# Tuning a minibinder against a Crp/Fnr family regulator

The surface this binder covered was mostly helical, a stretch of valine, isoleucine, leucine and methionine side chains interspersed with small polar residues and positive charges. It belonged to a Crp/Fnr family transcriptional regulator from Acidithiobacillaceae.

Target sequence: MNSRERHFLRVLRKLGSAEQEQVLAFADFLKSRQQPEPAVAPQEPKMLPARDGETVVGAIKRLRESYAMLDAKAMLNDTSNLMSRHVVGGEAAESVIMELEKMFERHYQRYCGAPEDA

Starting minibinder, 78 residues: SEVPFAMQGTILRFLVRAARTGDRREARELIRIGKEKHDNVAGLFELFKDEMEPEVARLIKRILEGLERLIRRLERES

Backbone model:
């Protein structure tokens, strides 16, 4: 439970029963307005064509632009691991780029599934 | 398992191999490989430098400087 939730509960506990019910009713109302239907859809990836002879760095730049909704800090470790397969392991750029595309898509699918469905 | 440390280890092994070369054709090939590794590490750094911890960023800069010095040395000798 995070600090925001702890604060909310602290305030709630100091309210009388009637006020607690009103807060809960309003929370339920706001929750019911959050649609499981795609009235508010996740951002779509920007489709950018891969360039002929694309470098690993060029692909990372393209994929970050395509998936701009994904947090760059969250992508850093996985991106660095795949770059290391190229730099350290000597894996061909073509192969590493394919894995980069799969990795960004997996993060995008997680991003799509992360929003609460109500 | 820190990816910058794995890159540092590999680059260090590459630097040691390059320092021991006596063959001019091998030296030219090592220059090509070294520039490729440099460009990849530099590109990753430029794309993610704002997301990196300061110690990681400093380590990457040291790796890049080491590669640059080695490449210049090999170019001078070839």
């Amino acid at each position: 439970m995070n600090s925001r939730e702890r604060h909310f509960l602290r305030v709630l506990r100091k309210l009388g029963s009637a006020e607690q019910e009103q807060v809960l009713a309003f929370a339920d109302f706001l929750k019911s307005r959050q649609q499981p239907e795609p009235a508010v859809a996740p951002q779509e990836p920007k489709m950018l064509p891969a360039r002929d002879g694309e470098t690993v760095v060029g692909a990372i730049k393209r994929l970050r632009e395509s998936y701009a909704m994904l947090d760059a800090k969250a992508m850093l470790n996985d991106t660095s691991n795949l770059m290391s397969r190229h730099v350290v392991g000597g894996e061909a750029a073509e192969s590493v780029i394919m894995e980069l595309e799969k990795m960004f898509e997996r993060h995008y699918q997680r991003y799509c599934g992360a929003p609460e469905d109500a | 398992s820190e990816v910058p440390f794995a890159m540092q280890g590999t680059i260090l092994r590459f630097l040691v191999r390059a320092a021991r070369t006596g063959d001019r054709r091998e030296a030219r090939e090592l220059i090509r490989i070294g520039k490729e590794k440099h460009d990849n590490v530099a590109g990753l750094f430029e794309l993610f430098k704002d997301e990196m911890e300061p110690e990681v960023a400093r380590l990457i800069k040291r790796i890049l400087e080491g590669l640059e010095r080695l490449i210049r040395r090999l170019e001078r000798e070839s």

At the outset, the binder's first helix laid V3, M7 and T10 along the target from S80 to V88. Its second helix ran from K37 and N40, beside target V87, to F48 and E51, near target L76 and A72. All structures, and all verdicts on how a change affected binding, were computed rather than measured. Each variant was made from the best design so far and compared with it, and mutations always refer to the binder.

Variant 1. N40→L + L47→M + E55→G improved the modelled interface greatly. Position 40 gave up a hydrogen bond to target H86 but reached V57 alongside M83 and V87, nonpolar surroundings that plausibly suited leucine. M47 added packing against target R64, binder M7 gained target V87 and V88, and position 55 stayed out of contact. No mutation could be credited alone, and all three were carried forward.

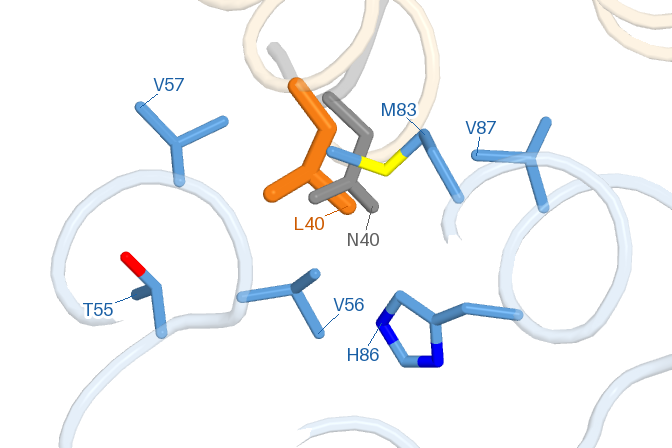
N40→L, with the old side chain in gray, the new one in orange, and target residues including V57, M83, H86 and V87 in blue. Throughout, dashed lines are the polar contacts of just the one model drawn; a bond that most other predictions lack is treated as absent in the text.

Variant 2. With V3→T + M7→L + F48→L, the modelled interface deteriorated sharply, and the binder could not be placed reliably. F48 had rested against target R64, A72, M75, L76 and T79, a site that the smaller leucine may have underfilled, though the first helix had changed too.

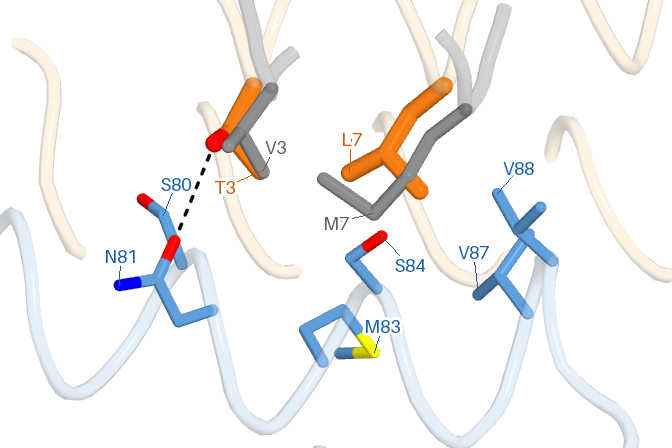
M7→L and V3→T beside target S80, N81, M83 and S84.

Variant 3. K37→W + M47→F + F48→W made the modelled interface much worse. No dependable arrangement emerged. The original side chains had all touched the target, around V87, I60 and L76 respectively, so bulky rings may have crowded surfaces that already fitted.

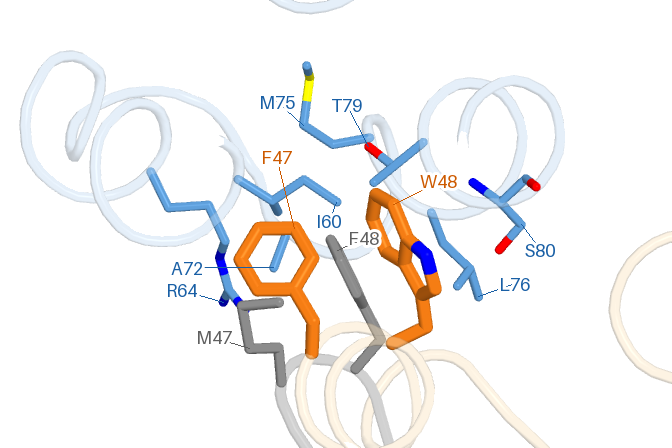
F48→W and M47→F, laid onto the earlier design's pose, near target I60, R64 and L76.

Variant 4. A large deterioration in the model followed T10→Y + F48→W. Y10 touched target V87 as well as V88, and W48 hydrogen-bonded to the backbone of target A72, while binder M7 lost target V88. These fairly reasonable contacts did not explain the size of the drop.

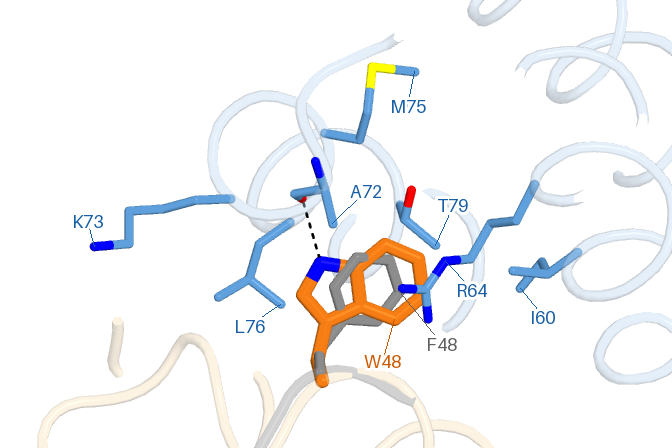
F48→W among target I60, R64, A72, M75 and L76.

Variant 5. V3→G + L44→Y + E51→Q set the modelled interface far back. Position 3 let go of target S80 and N81, position 44 lost target S80 and M83, and Q51 kept target K73 but not A72. Glycine had no side chain to offer, and tyrosine perhaps could not fit where leucine had.

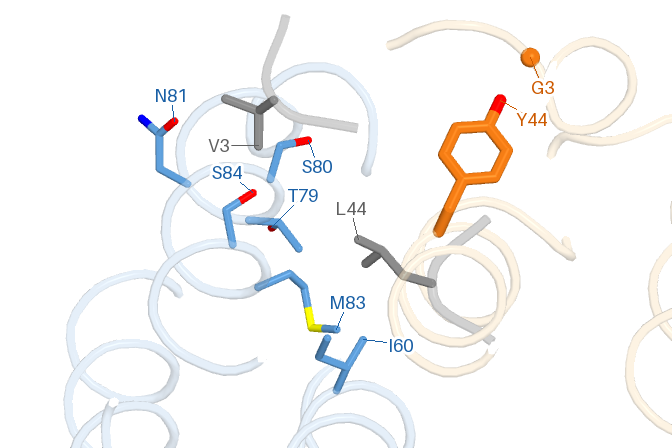
L44→Y and V3→G near target S80, N81 and M83.

Variant 6. After M7→W + F48→E, the modelled interface deteriorated severely, leaving the binder's position uncertain. Glutamate put a charge where a ring had met target M75 and L76, probably a costly exchange even with R64 nearby. Tryptophan may also have been too rigid to replace M7 along the target helix.

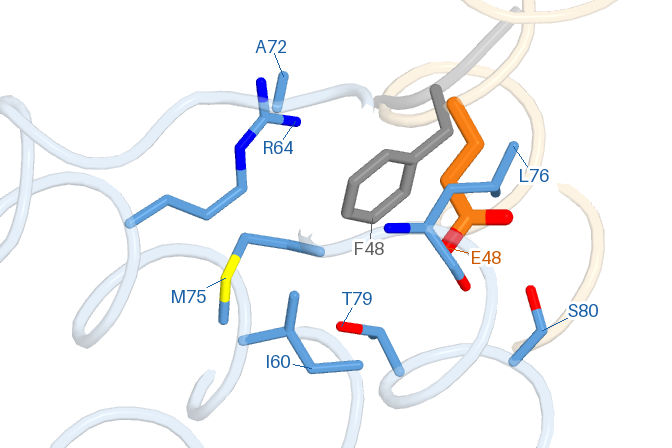
F48→E, overlaid on the earlier design's pose, with target R64, M75, L76 and T79.

Variant 7. A6→G + E51→D produced a far poorer modelled interface. D51 still met target A72 and K73, and A6 had only grazed target V88. Elsewhere, however, binder V3 lost target N81 and binder M52 lost target L76. Both new residues favor helices less than those they replaced, which may have unsettled the binder.

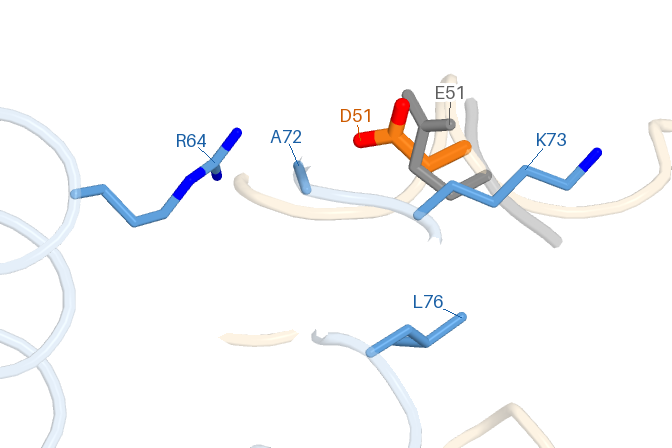
E51→D next to target A72, K73 and L76.

Variant 8. With T10→V + L40→R + F48→Y, the modelled interface worsened greatly, and no trustworthy pose was found. Arginine brought a positive charge to the patch formed by target V57, M83 and V87, while tyrosine added a hydroxyl to the largely nonpolar site around target L76. Either could have hurt.

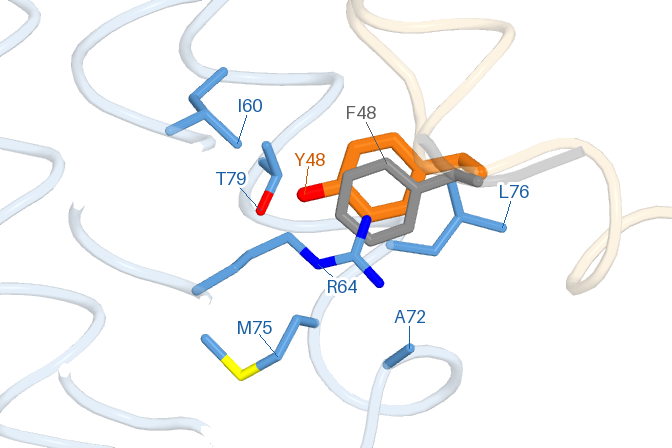
F48→Y, placed on the earlier design's pose, among target R64, M75, L76 and T79.

Variant 9. P4→W + K61→A improved the modelled interface. Proline had made no lasting contact, whereas W4 lay against target S80 and hydrogen-bonded to it. Binder position 61, in the third helix, had no steady contact before or after. Tryptophan therefore seemed the likelier cause, although it was not tested alone. Both mutations were carried forward.

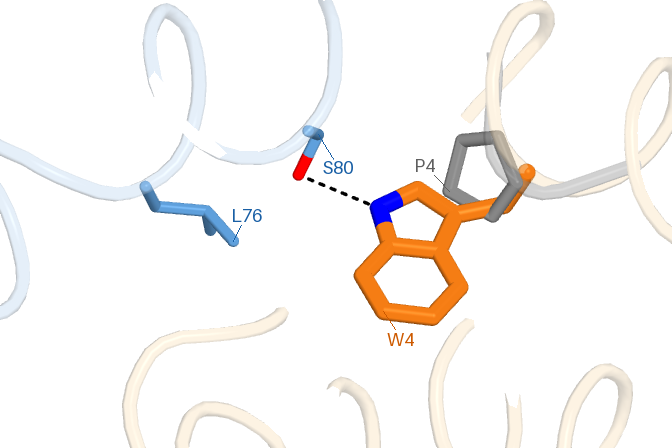
P4→W beside target L76 and S80.

Variant 10. A6→L + L40→I + E51→M caused a steep decline in the modelled interface. Position 40 moved from target V57 and M83 to H86 and V87, suggesting that side-chain branching mattered. Positions 6 and 51 kept their contacts, but binder W4, M47 and F48 lost packing against target S80, R64 and A72, respectively.

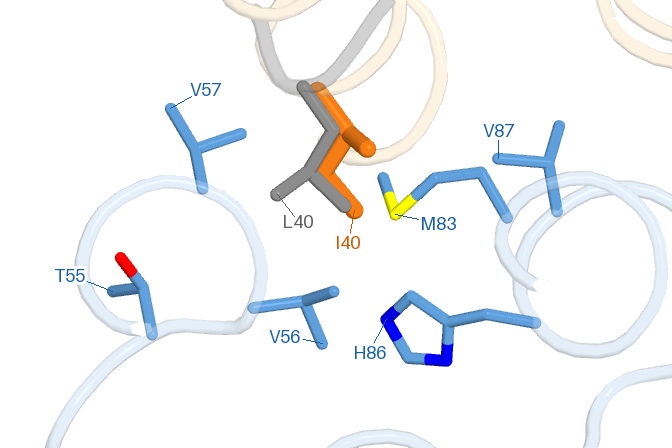
L40→I among target V57, M83, H86 and V87.

Variant 11. Under M7→P + M47→Q + E51→D, the modelled interface deteriorated heavily. P7 lost target M83 and may have distorted the first helix. Q47 gained a hydrogen bond to the backbone of target V57 but stopped packing against I60 and R64. D51 held its contacts, while binder F48 lost target M75. New packing by binder W4 and L44 evidently did not compensate.

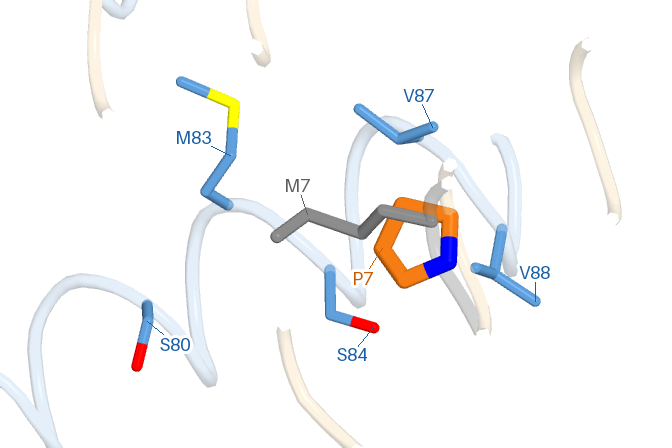
M7→P facing target M83, S84, V87 and V88.

Variant 12. T10→Y + K37→L + L40→K left the modelled interface far weaker, with no reliable placement. Leucine's side chain could not reproduce a lysine hydrogen bond to the backbone of target V87, and K40 brought charge to the nonpolar target V57 and M83. Both were plausible costs.

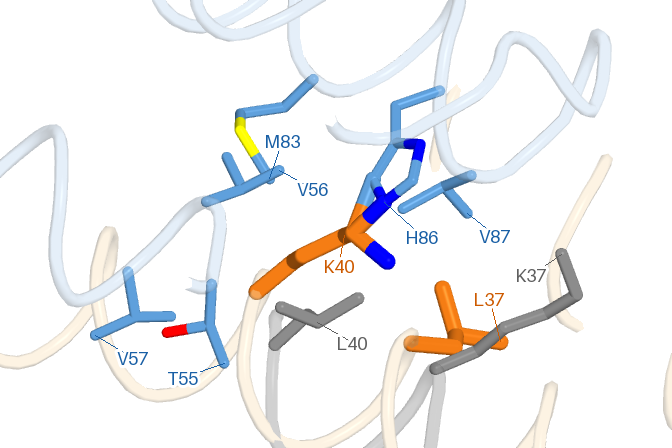
L40→K and K37→L near target V57, M83, H86 and V87.

Variant 13. T10→N + G43→N + L44→N brought a major deterioration, and the model settled on no convincing complex. The original residues had faced target V88, V57 and M83, respectively. Polar asparagine was probably a poor partner for these greasy side chains, and may have lacked room at position 43.

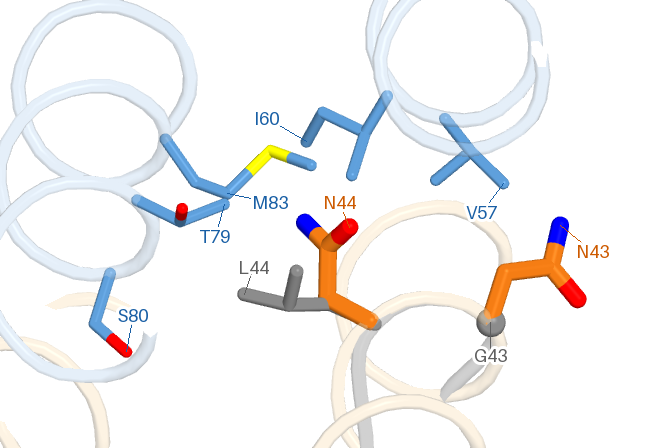
L44→N and G43→N, superimposed on the earlier design's pose, with target V57, I60 and M83.

Variant 14. With L40→F + F48→Y, the modelled interface became much poorer. F40 spread onto target V56, H86 and V87, but Y48 lost target A72 and M75, and binder M7 lost target V88. The wider reach at position 40 may have come at the expense of fit elsewhere.

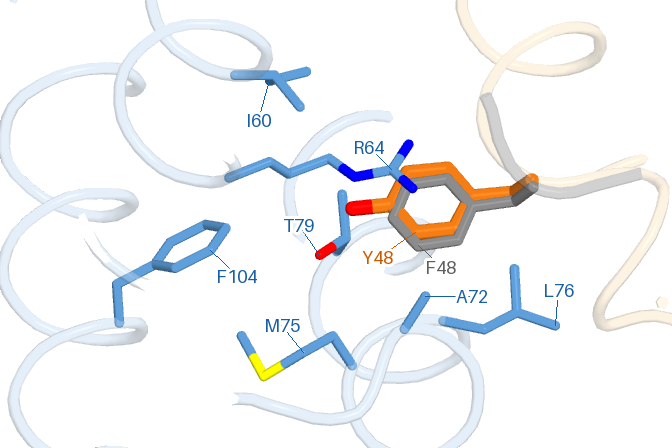
F48→Y with target R64, A72, M75, L76 and T79.

Variant 15. A6→W + K37→L degraded the modelled interface drastically, and the binder had no well-defined position. Removing K37's hydrogen bond to the backbone of target V87 was again a suspect. So was placing a large ring where alanine had just brushed target V88.

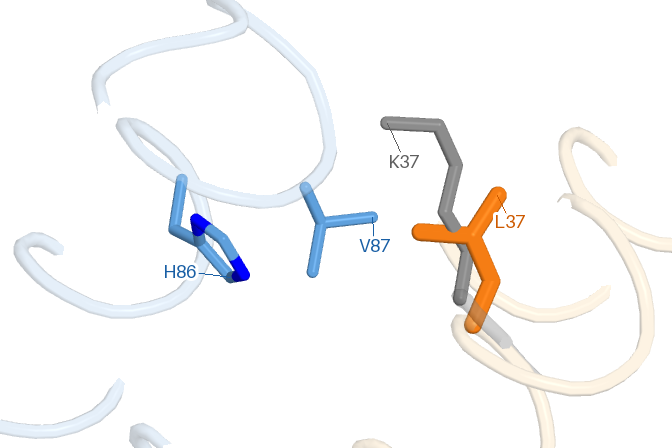
K37→L beside target H86 and V87.

Variant 16. V3→T + A6→R + G66→A left the modelled interface essentially unchanged. Threonine, similar in shape to valine, stayed against target S80 and formed a hydrogen bond to N81. R6 only skimmed target V88, and position 66 remained out of contact. These mutations were not kept.

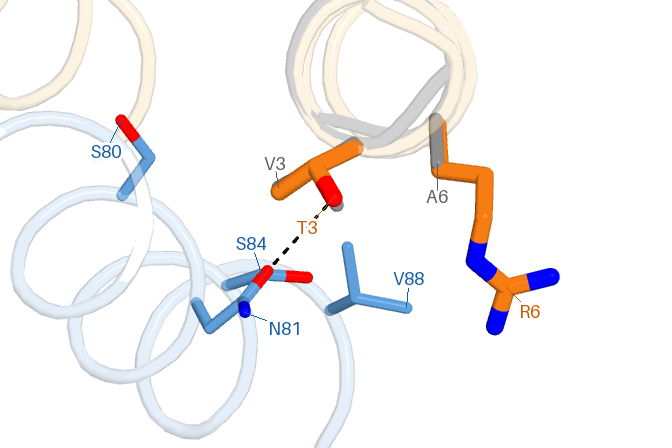
V3→T and A6→R along target S80, N81, S84 and V88.

Variant 17. Following M7→L + L40→E + V41→A, the modelled interface deteriorated. E40 hydrogen-bonded to target H86 and the backbones of V56 and V57. However, L7 lost target V88, A41 lost target V87, and binder V3 and W4 released target N81 and S80, respectively. The new polar bonds apparently did not repay the lost packing.

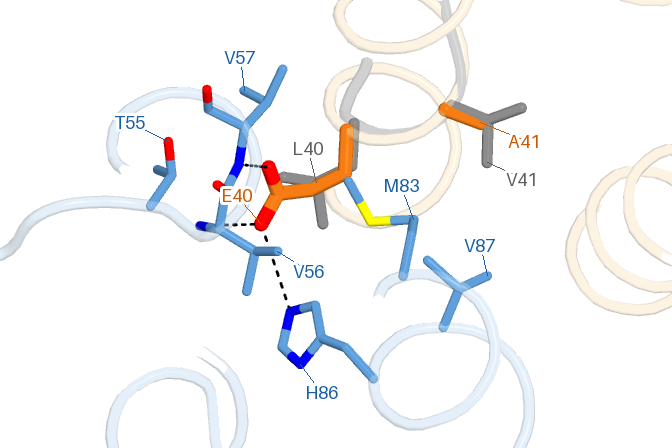
L40→E and V41→A near target V56, V57, H86 and V87.

Variant 18. T10→S + L44→M + M47→F worsened the modelled interface by a wide margin. S10 gained a hydrogen bond to the backbone of target V87, and M44 reached target T79 and S80. Yet position 47 lost its backbone hydrogen bond to target R64, and binder F48 lost R64 too, suggesting that the new ring disturbed the fit around that arginine.

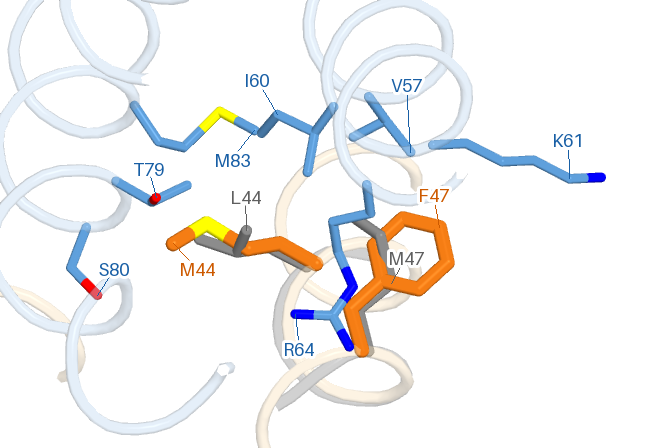
M47→F and L44→M with target I60, K61, R64, T79 and M83.

The best design overall was variant 9, which carried P4→W + N40→L + L47→M + E55→G + K61→A. Its interface was confidently predicted and far better in the model than that of the starting design.

Final sequence: SEVWFAMQGTILRFLVRAARTGDRREARELIRIGKEKHDLVAGLFEMFKDEMEPGVARLIARILEGLERLIRRLERES

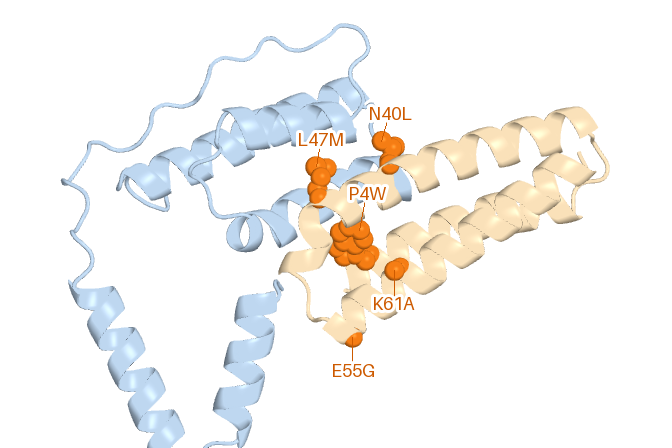
The whole final complex, with the target in pale blue, the binder in pale orange, and side chains that differ from the start as orange spheres.

The predictions favored a closely fitted nonpolar face on the binder's second helix. That meant leucine at 40 against target V57 and M83, valine at 41 against target V87, and leucine at 44 against target M83. Flexible methionine at 47 covered target I60, K61 and R64, and phenylalanine at 48 filled the site around target M75, L76 and T79, with binder M52 also touching L76. Polar groups framed this face: binder K37 bonded to the backbone of target V87, the backbone of binder M47 bonded to target R64, and binder E51 lay against target A72 and K73.

On the first helix, they favored valine or perhaps threonine at 3 and tryptophan at 4 near target S80, methionine at 7 spanning target M83 to V88, and threonine at 10 beside target V88. They disfavored variants that replaced F48, K37 or E51, put charge or a different shape at 40, placed a ring at 44 or 47, or introduced glycine or proline into the first helix. Because mutations always came in groups, these cautions apply most firmly to the combinations tried. Extra contacts did not improve predicted binding when established ones were lost elsewhere on the binder.